# Point mutations in a minibinder against a Thalassospira SnoaL-like protein

The target was a SnoaL-like domain-containing protein from Thalassospira.

Target sequence: MTDKQIKDQAAIREIFTRWSKAARNKDLDGIMALYSDDICSYDAVGPLQFSGREDYRAHWDRCMAFDDEFIMEPQQPTIRVSGHLAVARFLIRCGMRKEDGTEQASWMRSSYHLEKQGGDWRIAHEHFSVPFDFENGAAQFGLQP

Starting binder sequence: MKKEEKKQLFEAIEKSPMKGFFKLAEILEKLPPEDFKEANRAYREANDAYYYGTPEDRAKFLQ

None of these binders was made or assayed; all structures and binding effects were predicted by computation.

## Y50->F

The binder mutation Y50->F was predicted to be deleterious relative to the starting design. In helix 3, Y50 had both rested against target R62 and hydrogen-bonded to it. Phenylalanine preserved the packing but lacked the hydroxyl for the bond, which probably explained the loss. A new hydrogen bond from binder S16 to the backbone of target C63 did not compensate.

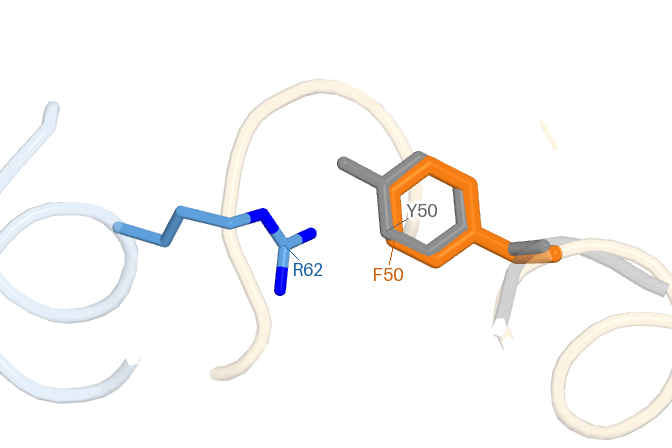
Y50->F beside target R62, with the old side chain in gray, the new one in orange and the target in blue. In every panel, a dashed line is a polar contact in that particular model; the description keeps to bonds found in a majority of the models.

## N47->E

With N47->E in helix 3, the modelled interface deteriorated. Glutamate retained the hydrogen bond to the backbone of target loop residue G46 and added packing there. However, binder I13 and Y50 both lost their hydrogen bonds to target R62, suggesting that the longer, charged side chain disturbed the surrounding polar network.

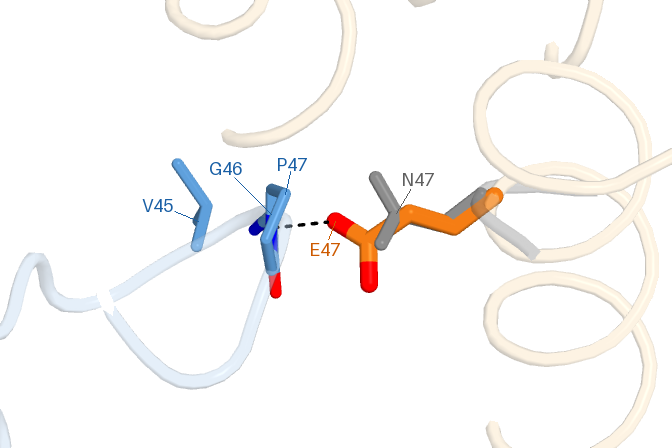
N47->E with target V45, G46 and P47.

## Y51->F

The Y51->F mutant underperformed the starting design in silico. This helix 3 ring still lay against target G46 and P47, but its hydrogen bond to target R62 disappeared, as did that of binder I13. Other contacts were both gained and lost. As at position 50, the hydroxyl appeared to matter for holding the arginine.

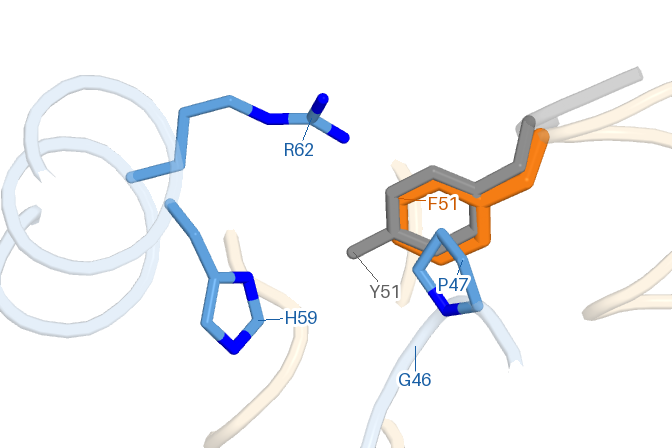
Y51->F among target G46, P47, H59 and R62.

## F36->I

F36->I, also in helix 3, gave a predicted loss. Isoleucine touched the same target loop residues as phenylalanine, N136 and A138. Elsewhere, binder F22 separated from target F141, while binder S16 and Y52 gained hydrogen bonds to the target backbone. These mixed changes offered no clear explanation.

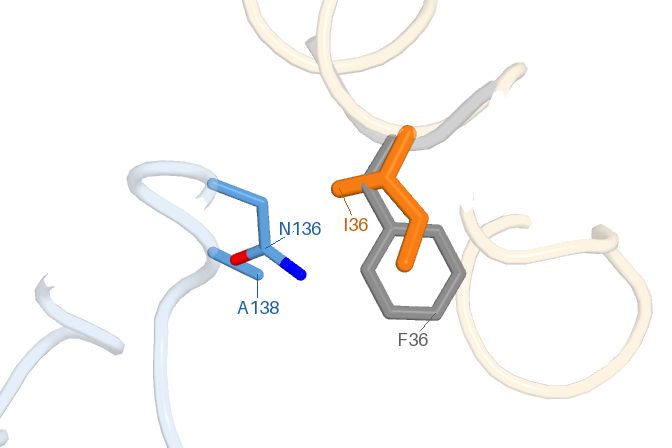
F36->I next to target N136 and A138.

## L28->M

The helix 2 mutant L28->M was inferior to the starting design by the score. Leucine had only grazed target A138 and F141, whereas methionine settled against A138. Binder F22 again lost contact with target F141, which may have outweighed the local gain.

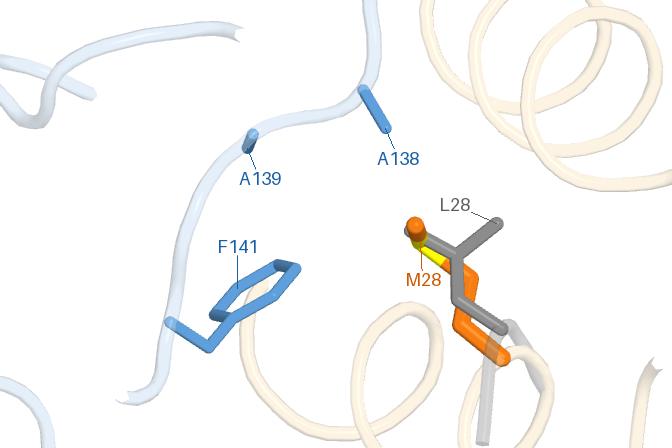
L28->M with target A138, A139 and F141.

## L28->I

L28->I was also predicted to be deleterious, leaving the starting sequence as the best design so far. Isoleucine remained at the fringe of target A138 and F141. Binder L24 gained contact with F141 as binder F22 lost it, and binder N40 gave up its hydrogen bond to the backbone of target N136. A β-branched side chain may have fitted this helix less well.

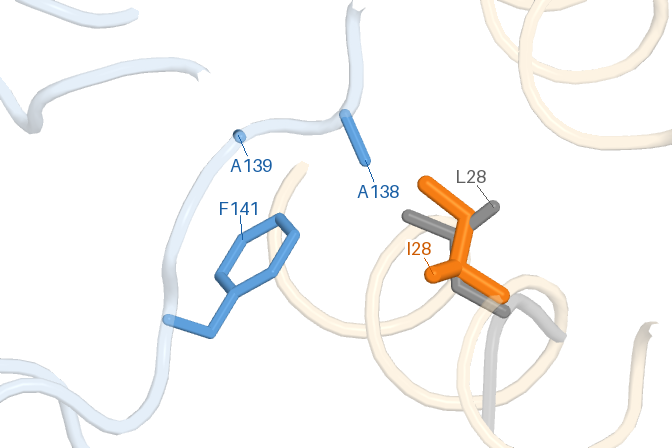
L28->I facing target A138, A139 and F141.

## F36->K

With F36->K the modelled interface improved, and this mutant became the best design so far. Lysine kept the contact with target N136 but released A138. Binder L28 now packed against target A138 and F141, and binder S16 gained a hydrogen bond to the backbone of target C63. A flexible, unbranched side chain may have let L28 approach the target loop in a way that phenylalanine and isoleucine had not. All later mutants were built on this change.

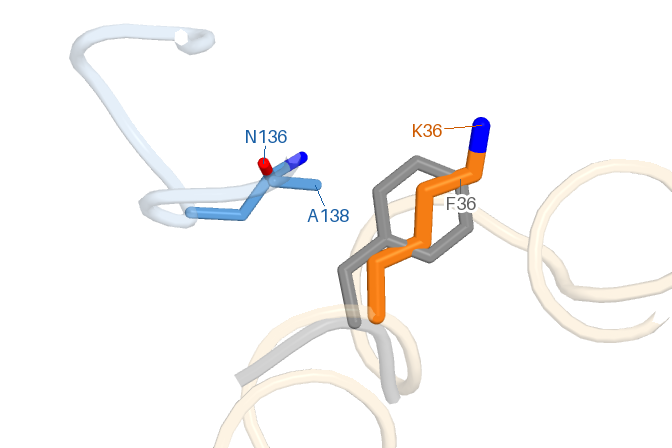
F36->K beside target N136 and A138.

## S16->T

S16->T underperformed the F36->K design in silico. From the loop before helix 2, serine had hydrogen-bonded to the backbones of target R62 and C63. Threonine made neither bond and instead touched target A65. Binder M18 also lost contact with target C63 and F66, and binder K19 with F66, so the added methyl group may have displaced the start of the helix.

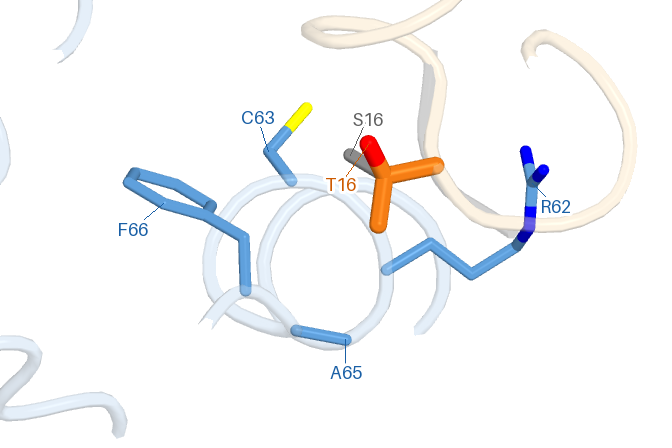
S16->T with target R62, C63, A65 and F66.

## F21->E

A predicted loss followed F21->E in helix 2. Phenylalanine had occupied a hydrophobic patch formed by target V45, V130 and F141. Glutamate no longer reached V130, and binder P17, K19 and F22 each lost some packing. A smaller, charged group was probably poorly suited to this nonpolar surface, where it would have to shed water.

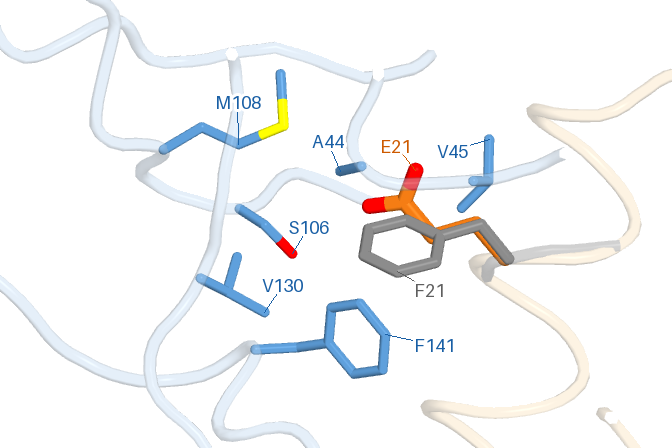
F21->E among target residues including V45, M108, V130 and F141.

## F22->Y

F22->Y was predicted to be neutral and was not adopted. This helix 2 ring kept its packing against target G95, M96, Q104, A105, S106 and F141. Tyrosine added hydrogen bonds to the backbones of target C94 and S106 and to the S106 side chain. These may only have repaid the cost of removing the hydroxyl from water.

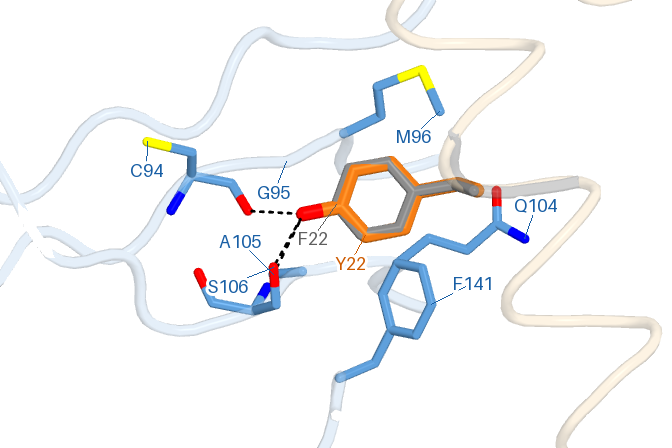
F22->Y with target C94, G95, M96, Q104, A105, S106 and F141.

## L28->F

The L28->F mutant was comparable by the score to the best design so far, so leucine was retained. Both side chains packed against target A138 and F141, suggesting that either could cover this patch. A new hydrogen bond from the backbone of binder P33 to target N136 brought no evident advantage.

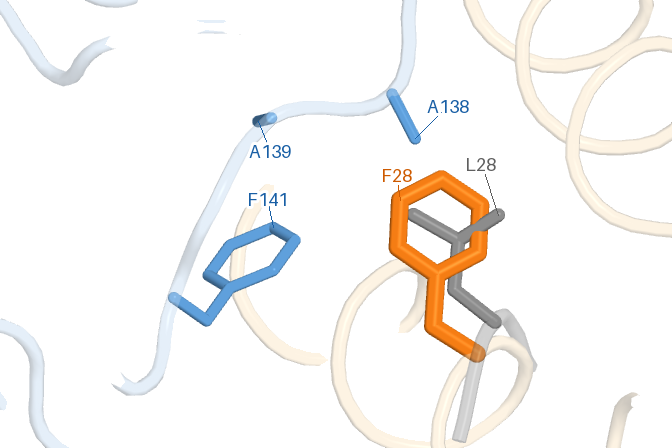
L28->F alongside target A138, A139 and F141.

## K36->R

K36->R left the modelled interface about as good as before and was not carried forward. Arginine leaned on target N136 as lysine had, and the backbone of binder P33 gained a hydrogen bond to that residue. The two long, flexible, positively charged side chains appeared interchangeable here.

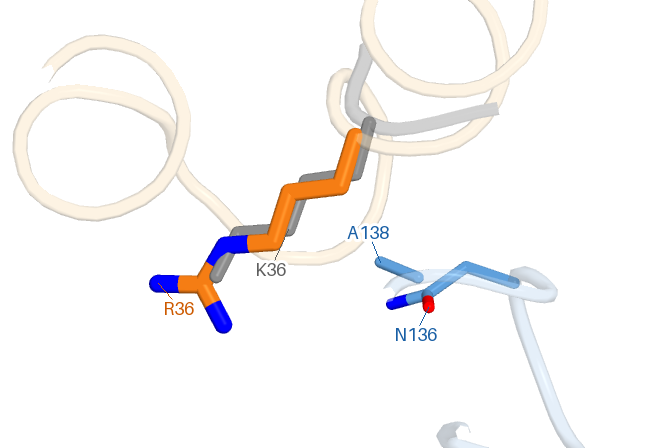
K36->R near target N136 and A138.

## L28->W

L28->W caused a large predicted loss. Leucine had fitted against target A138 and F141, but the mutant could not be placed reliably on the target, so its contacts could not be interpreted. Since phenylalanine had been tolerated, the larger indole may have exceeded the available space.

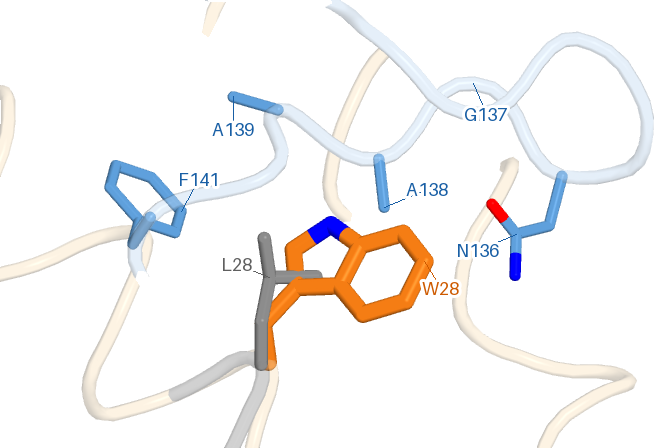
L28->W with target N136, G137, A138, A139 and F141.

## L28->N

The modelled interface deteriorated with L28->N. Leucine's packing against target A138 and F141 dwindled to marginal contact, and binder F22 also lost F141. The polar amide was probably a poor partner for these nonpolar side chains.

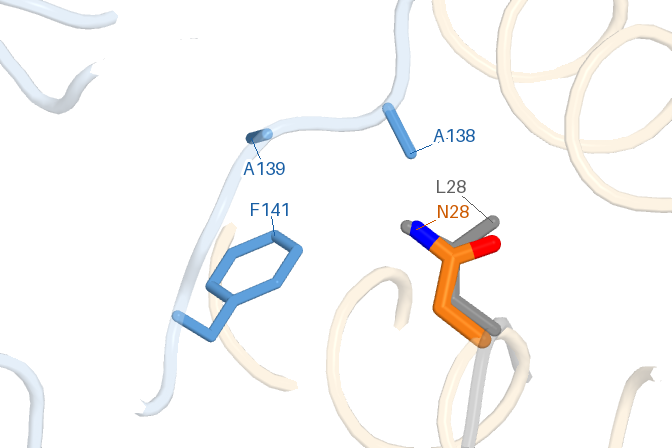
L28->N opposite target A138, A139 and F141.

## R44->Q

R44->Q was predicted to be beneficial and joined F36->K in the best design so far. Neither arginine nor glutamine at this helix 3 position touched the target consistently, so the contacts did not explain the gain. An indirect effect of removing a positive charge was one possibility.

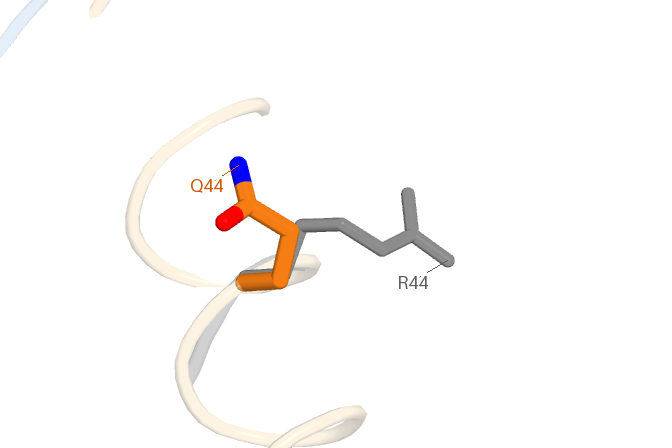
R44->Q, with no target residue near enough to be drawn.

## Y52->A

The Y52->A mutant was inferior by the score to the best design so far and was discarded. In helix 3, tyrosine had packed against target P47 and hydrogen-bonded to the backbone of target L48. Alanine made no lasting contact, probably because it was too short to reach this loop. New packing between binder K36 and target A138 did not make up the difference.

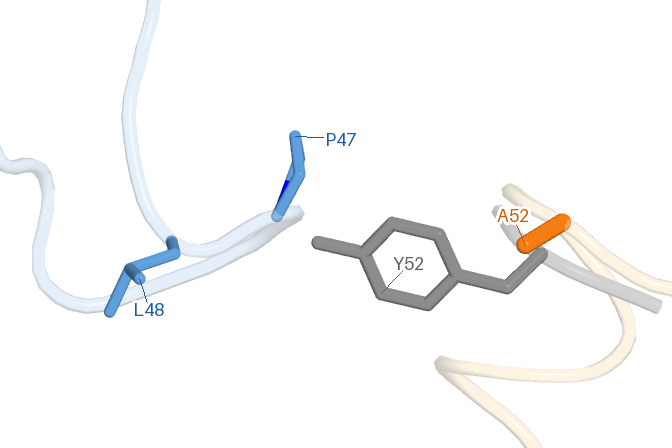
Y52->A beside target P47 and L48.

## The design with F36->K and R44->Q

The best design overall carried F36->K and R44->Q and outperformed the starting design in silico by a wide margin. Its interface was predicted with confidence.

Final binder sequence: MKKEEKKQLFEAIEKSPMKGFFKLAEILEKLPPEDKKEANRAYQEANDAYYYGTPEDRAKFLQ

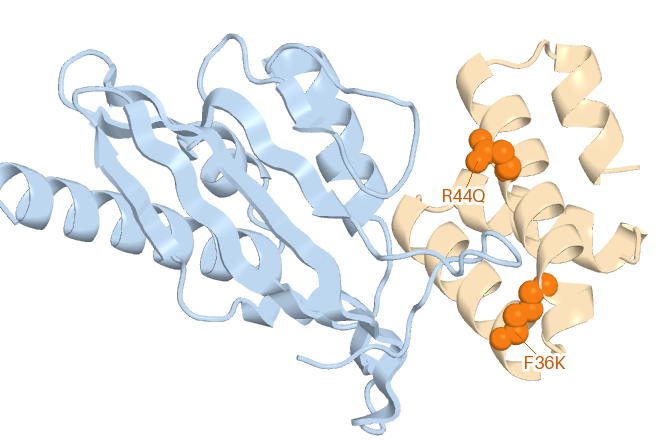
The final complex, with the target in pale blue, the binder in pale orange and the side chains from F36->K and R44->Q as orange spheres.

In the models, binder helix 2 supplied the hydrophobic center of the interface. P17 and M18 packed around target C63, F21 covered target V45, V130 and F141, and F22 lay across the target strands bearing M96 and S106. Binder K19 added a salt bridge to target D68. The predictions favored phenylalanine over glutamate at binder position 21, accepted phenylalanine or tyrosine at 22, and preferred leucine or phenylalanine at 28, facing target A138 and F141.

Around this center, the predictions favored serine at binder position 16 and tyrosines at 50 and 51, all hydrogen-bonded to target R62. Asparagine at 47 and tyrosine at 52 suited the target loop from G46 to L48. Lysine or arginine was preferred at 36, beside target N136, and glutamine over arginine at 44.

The changes to avoid, by these predictions, were removing the hydroxyl at 50 or 51, truncating 52, and introducing threonine at 16 or glutamate at 21 or 47. Phenylalanine and isoleucine were disfavored at 36, as were methionine, isoleucine, asparagine and especially tryptophan at 28.